User: A tryptophan sits on a helix of my target, an antirestriction protein from Actinomycetaceae, among acidic and nonpolar neighbours. How does this nanobody meet it?

Target: MNENTQEAFEAWVDSGMAEPRRFDESYQGYWPSFQDYLAEEVEEMQRSWTEEAVRYFDWNLYERDQLHSYTVCDAPNGGVYVFLDL

Starting nanobody: QVQLQESGGGLVQAGGSLRLSCAASGHTDNLNAMGWFRQAPGKEREFVGAISLVGTKTSYADSVKDRFTISRDNAKNTVYLEMNNLKPEDTAVYYCAAHYRLTISDLKPEEIDYWGQGTQVTVSS

The two are predicted to dock like this:
């Protein structure tokens, strides 16, 4: 485990949500913010959307709903570590 | 439905700096990206750079990388282009652009939903 992965793991353990055997499945990486993480996923999804779906997508609702499925841990120097809750 | 208004263009000496602004008004709630294109005389409109309105991501054309910086003020729906170390080849009409899709890399004019009227930047040698 490299230094960034070790720091992410320790943050996840400190959050109380860690399932250590499932780190590789859960860890979604280091991001400047949770919004940046979600934006990358939605950008990929938009490749198959109609223009109307793109125009009227409700970001606030999407982010709120997605947070129920993730543990987001602050990194010491800024940014976040994102974990999928399995 | 969305109006974009640029400001800040003008005449500047080579090596100088200039800051452009673009204010978005109207039905702006679902715009996900704003940015800048430019068009020199006799050339096609080309991508300069863009900023995501969701998160922190920016993207720049290679020709302006490290000299130009895009930033935003979400409270005012305003995007800025700070241009440093300007060269005569930067002379162009600069257009504000906005679109609904999240992609901001290597944009083409046909991917843009709204355009501003443009502001002239002239760099003298």

Expert: That is the target's W59, touched by binder N32, V54 and L102, numbering sequentially along each chain. The binder's CDR2 also reaches target D36 and E43, while its CDR3 stretches from target A39 to R55. The structures and binding outcomes here are all predictions, with no measurements behind them.

User: What does the mutation T103S do in CDR3?

Expert: It is predicted to leave binding about the same. Serine still touches target E43 but loses threonine's hydrogen bond to it, while binder R101 gains one to the backbone of target W49. The starting design stays.

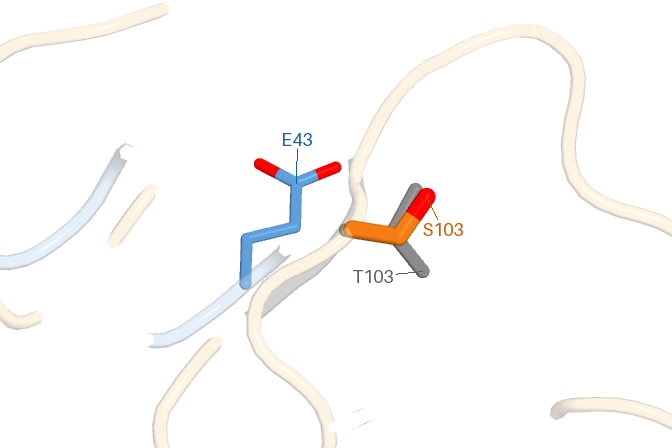
T103S beside target E43, with the old side chain gray, the new one orange and target residues blue. In every panel, a dashed line is a polar contact in that particular model; the text counts only contacts that most of the models share.

User: And L102M next door?

Expert: This is predicted to strengthen binding. Like leucine, methionine lies against target A39, V42, E43 and W59 and bonds to Q46 through its backbone. It trades packing against Q46 for F57, and binder N32 loses its hydrogen bond to W59. A longer, flexible side chain may fit this largely nonpolar patch better. This becomes the best design so far.

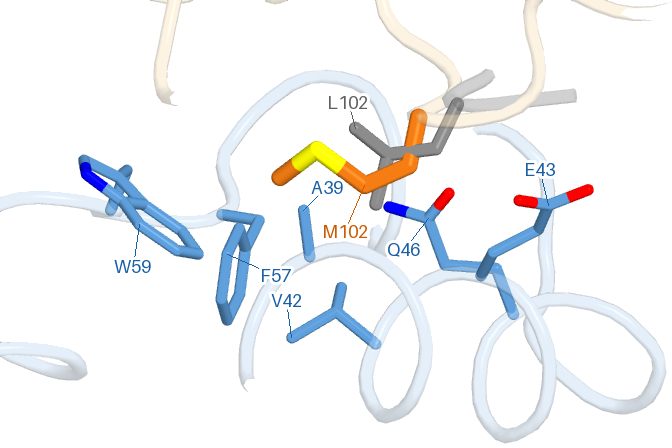
L102M among target A39, V42, E43, Q46, F57 and W59.

User: What about N30D in CDR1 with K57H in CDR2?

Expert: Together they are predicted to weaken binding sharply, so both are dropped. Binder D30 swaps a hydrogen bond to the backbone of target R55 for a salt bridge with that residue. H57 adds a hydrogen bond to target D36, while binder T103 loses its own to E43. Less positive charge may be costly against this acidic target, but the two effects cannot be separated.

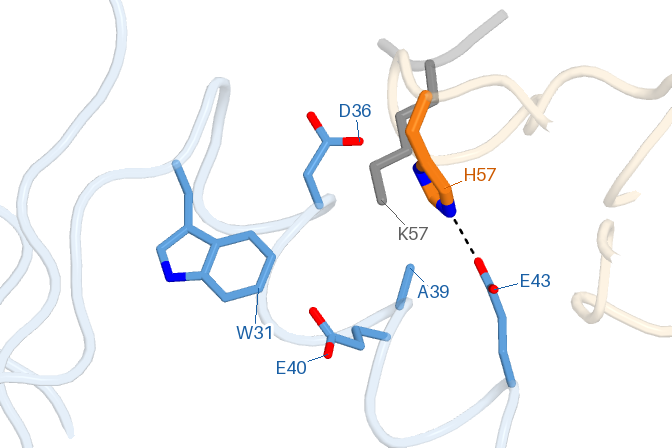
K57H with target W31, D36, A39, E40 and E43.

User: How does R101Y fare in CDR3?

Expert: It is predicted to impair binding severely and is discarded. Tyrosine rests against target Q46 and V54 but lacks arginine's hydrogen bond to the Q46 backbone. Losing that bond and a positive charge near target E51 probably matters.

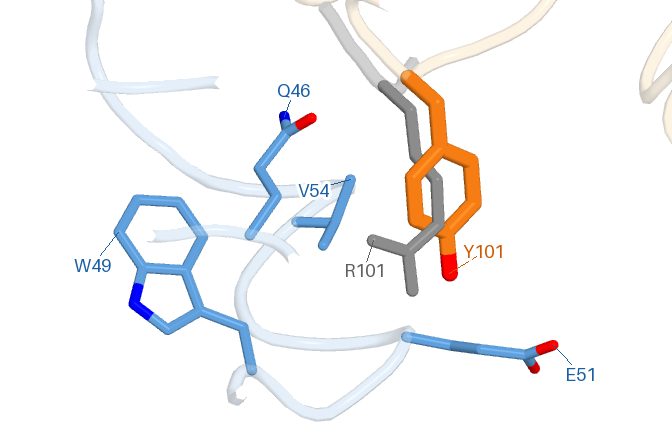
R101Y near target Q46, W49, E51 and V54.

User: And R101T together with M102Q?

Expert: Binding is predicted to weaken greatly, and neither is kept. The variant has no reliable modelled position on the target, so its contacts are unknown. It removes both a charge and a nonpolar side chain, and either loss could be responsible.

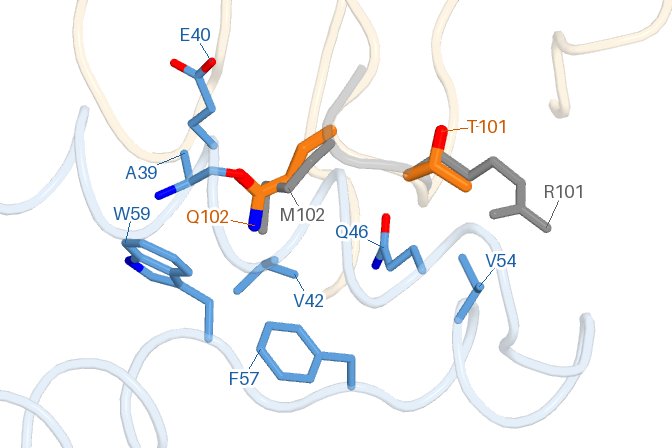
R101T and M102Q laid onto the earlier design's pose, with target A39, V42, Q46, V54 and W59 among the residues drawn.

User: What happens with T56S in CDR2?

Expert: It is predicted to improve binding and is carried forward. Serine keeps both the backbone and side-chain hydrogen bonds to target D36, losing only threonine's packing against it. Dropping the methyl group may ease the fit, though the contacts show no clear gain.

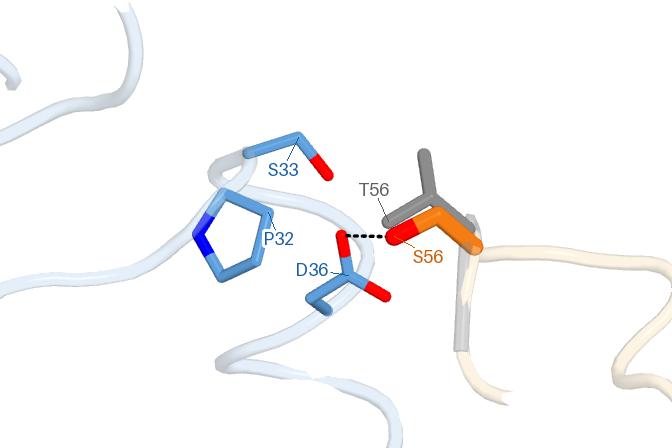
T56S beside target P32, S33 and D36.

User: What about Y100W in CDR3?

Expert: Tryptophan is predicted to weaken binding, so tyrosine stays. Tyrosine lies against both target V54 and R55, whereas the larger ring touches only R55, suggesting a poorer shape match.

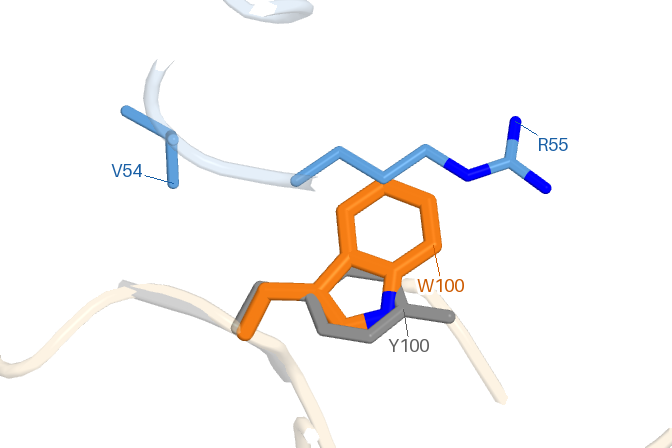
Y100W beside target V54 and R55.

User: And V54N in the binder's CDR2?

Expert: This step is predicted to impair binding badly and is set aside. Asparagine keeps valine's contact with target W59 and even adds a hydrogen bond, but binder M102 loses touch with target F57. The bond may not repay the cost of shielding a polar amide from water.

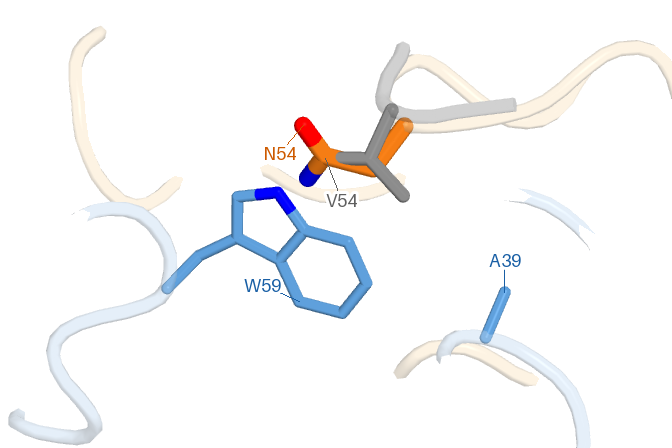
Binder V54N near target A39 and W59.

User: What does T103N do?

Expert: Predicted binding is essentially unchanged, and threonine remains. Like serine, asparagine touches target E43 without hydrogen bonding to it, so that bond appears dispensable.

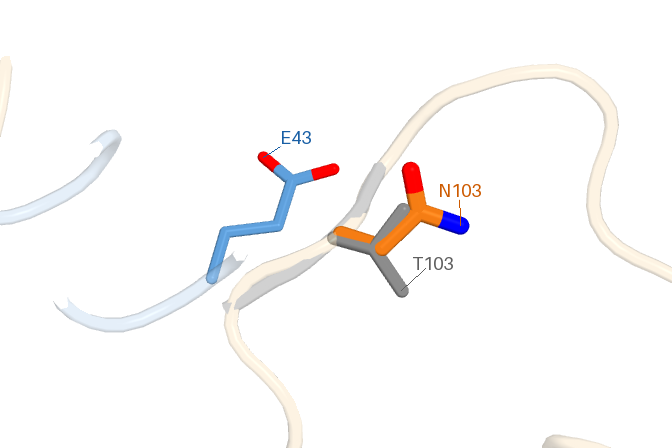
T103N beside target E43.

User: How about Y100Q?

Expert: It is predicted to impair binding and is not kept. Glutamine touches target R55 but, like tryptophan, misses target V54, and binder N30 loses its bond to the R55 backbone. Spanning both target residues seems to be tyrosine's advantage.

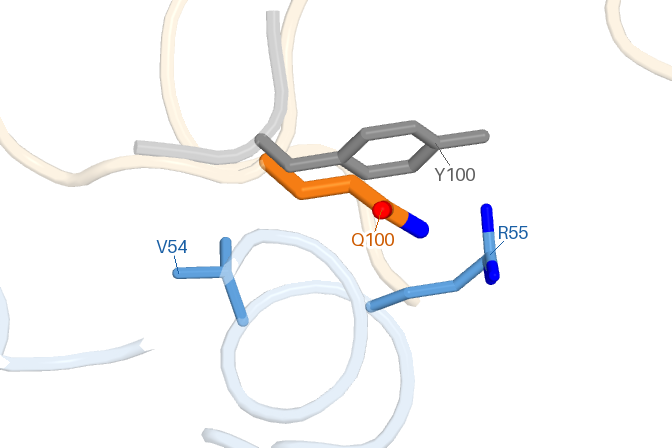
Y100Q with target V54 and R55.

User: What does N32L change in CDR1?

Expert: Leucine is predicted to strengthen binding, giving a new best design so far. Asparagine only grazes target W59 by now, while leucine nestles against both F57 and W59, a natural pairing of nonpolar surfaces. Binder M102 gives up its contact with F57, and the backbone of binder Y100 gains a hydrogen bond to target Q46.

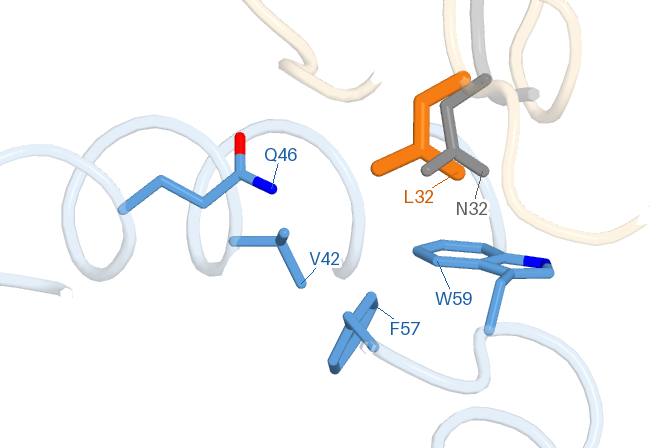
N32L near target V42, Q46, F57 and W59.

User: And Y100D combined with R101K?

Expert: The pair is predicted to weaken binding drastically and is dropped. Before, binder Y100 and R101 both contact target Q46 and V54, with Y100 also against R55 and R101 in a salt bridge with E51. Afterward no dependable pose emerges, and this step cannot apportion the loss.

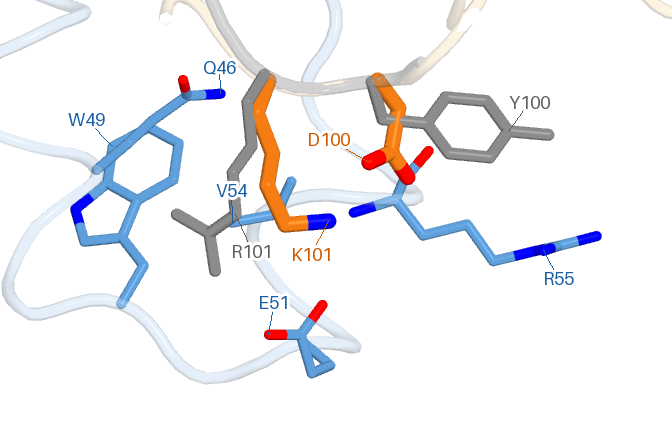
Y100D and R101K laid onto the earlier design's pose, near target Q46, W49, E51, V54 and R55.

User: What about V54F in the binder?

Expert: It is predicted to impair binding heavily, so valine stays. Phenylalanine touches target Q35 as well as W59, but hydrogen bonds rearrange around it. Binder N30 switches from the backbone of target R55 to that of F57, and binder S56 and Y100 lose their backbone bonds to D36 and Q46. The ring is probably too bulky here.

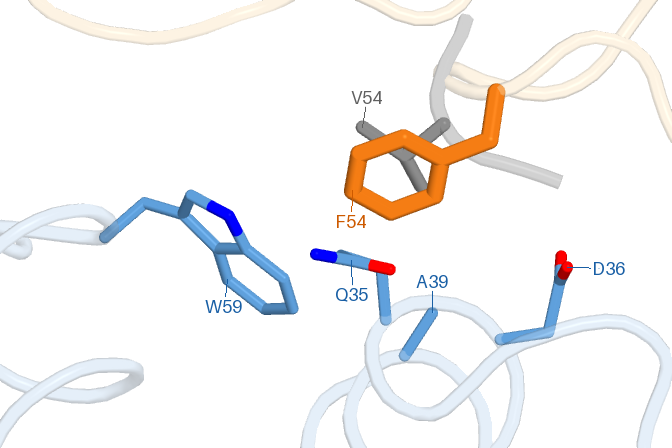
Binder V54F near target Q35, D36, A39 and W59, with the old binder laid onto the new pose.

User: How do S52R in CDR2 and T103A do together?

Expert: They are predicted to improve binding, and both join the best design so far. Binder S52 has no lasting contact, whereas arginine lies against target A39 and forms salt bridges with E40 and E43. Alanine still touches E43, without threonine's hydrogen bond. The charge pairing is a plausible explanation, but neither mutation is tested alone.

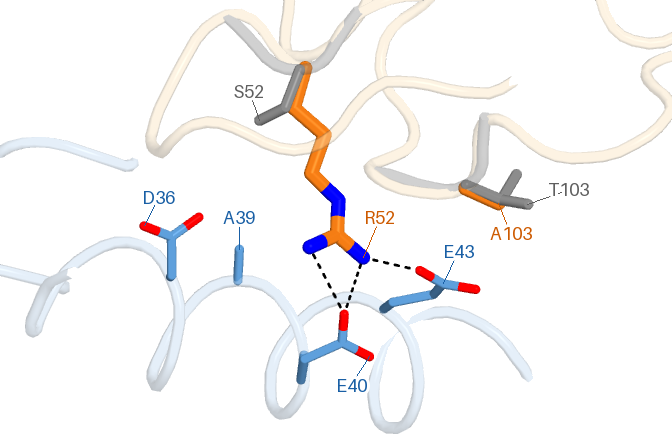
S52R and T103A with target D36, A39, E40 and E43.

User: And L32E?

Expert: Binding is predicted to weaken markedly, and leucine is retained. Glutamate hydrogen bonds to target Q46 but abandons F57 and W59, while binder Y100 loses its hold on target Q46 and V54. A charged group seems ill suited to this aromatic surface.

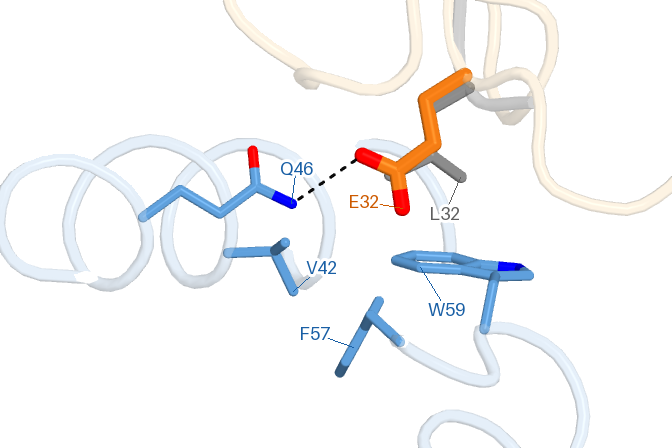
L32E near target V42, Q46, F57 and W59.

User: What does S56Q do?

Expert: It is predicted to leave binding roughly level, so serine stays. Glutamine loses the side-chain hydrogen bond to target D36 but keeps the backbone one, which may be the more important.

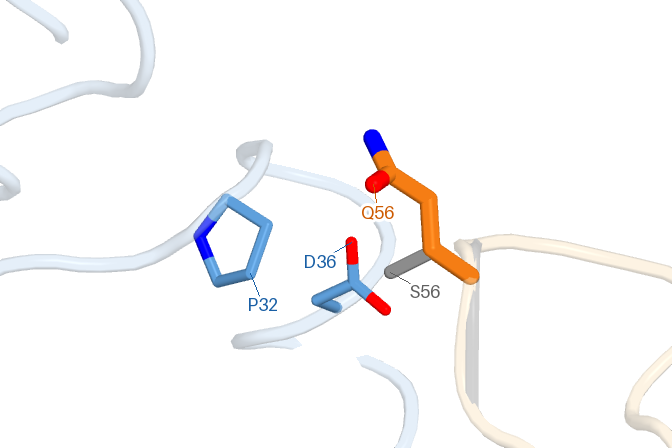
S56Q beside target P32 and D36.

User: What about L32V with M102H?

Expert: This combination is predicted to impair binding greatly and is left behind. The shorter valine loses target F57 and hardly reaches W59, and binder Y100 loses its backbone bond to Q46. Histidine keeps methionine's contacts, though it is more polar. Either mutation could contribute.

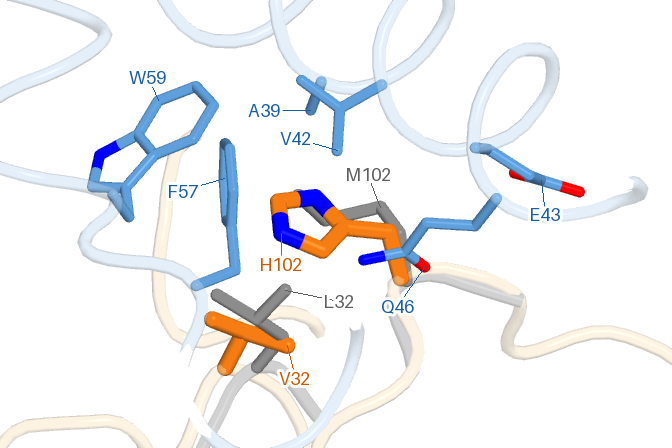
L32V and M102H among target A39, V42, E43, Q46, F57 and W59.

User: And Y100D alone?

Expert: By itself it is predicted to weaken binding severely, and it is rejected. Tyrosine lies along target V54 and R55 and hydrogen bonds to R55 and, through its backbone, Q46. Aspartate holds no stable contact, and the nanobody shifts. This mutation could therefore be enough to explain the earlier result with R101K.

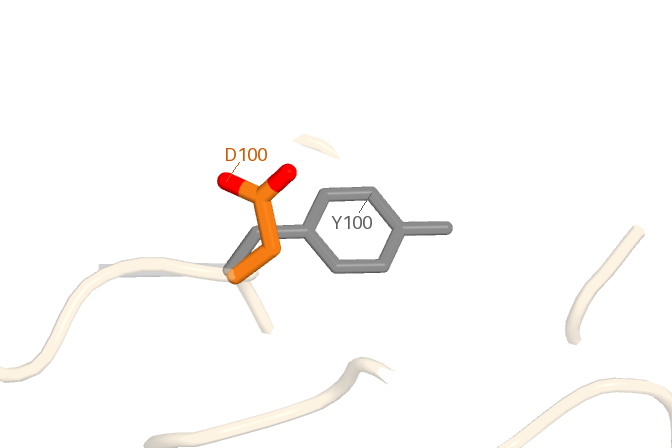
Y100D with the old binder laid onto the new pose and no target residue close enough to draw.

User: How does R52F fare?

Expert: It is predicted to weaken binding, so arginine stays. Phenylalanine keeps the contact with target A39 but cannot form the salt bridges with E40 and E43. Binder Y100 also loses its bond to Q46, and A103 its contact with E43. Bulk alone seems a poor substitute for charge.

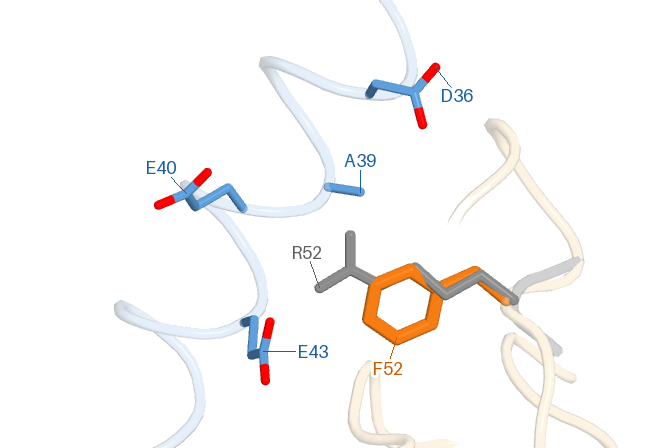
R52F with target D36, A39, E40 and E43.

User: Which design is best overall, and what does this target want?

Expert: The best carries N32L, S52R, T56S, L102M and T103A. It is predicted to bind far more strongly than the start, with a confidently modelled interface.

Final nanobody: QVQLQESGGGLVQAGGSLRLSCAASGHTDNLLAMGWFRQAPGKEREFVGAIRLVGSKTSYADSVKDRFTISRDNAKNTVYLEMNNLKPEDTAVYYCAAHYRMAISDLKPEEIDYWGQGTQVTVSS

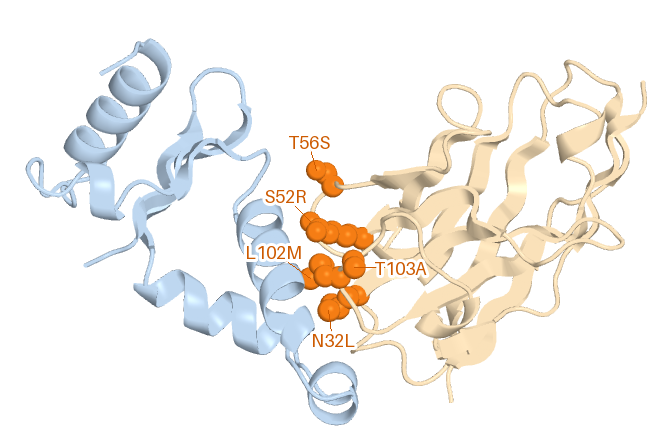
The final complex, with the target pale blue, the binder pale orange and side chains that differ from the start as orange spheres.

The predictions favor nonpolar side chains of the right size around target W59: leucine at binder position 32, valine at 54 and methionine at 102. They favor arginine at binder 52 facing target E40 and E43, arginine at 101 near Q46 and E51, and tyrosine at 100 across target V54 and R55. Serine suits binder 56, beside target D36, though glutamine does about as well, and 103 tolerates several small residues.

They argue against acidic residues at binder 32 or 100, a polar or bulky replacement at 54, and aromatic rings in place of either arginine. An added hydrogen bond or salt bridge is no guarantee of better predicted binding when neighbouring contacts are lost.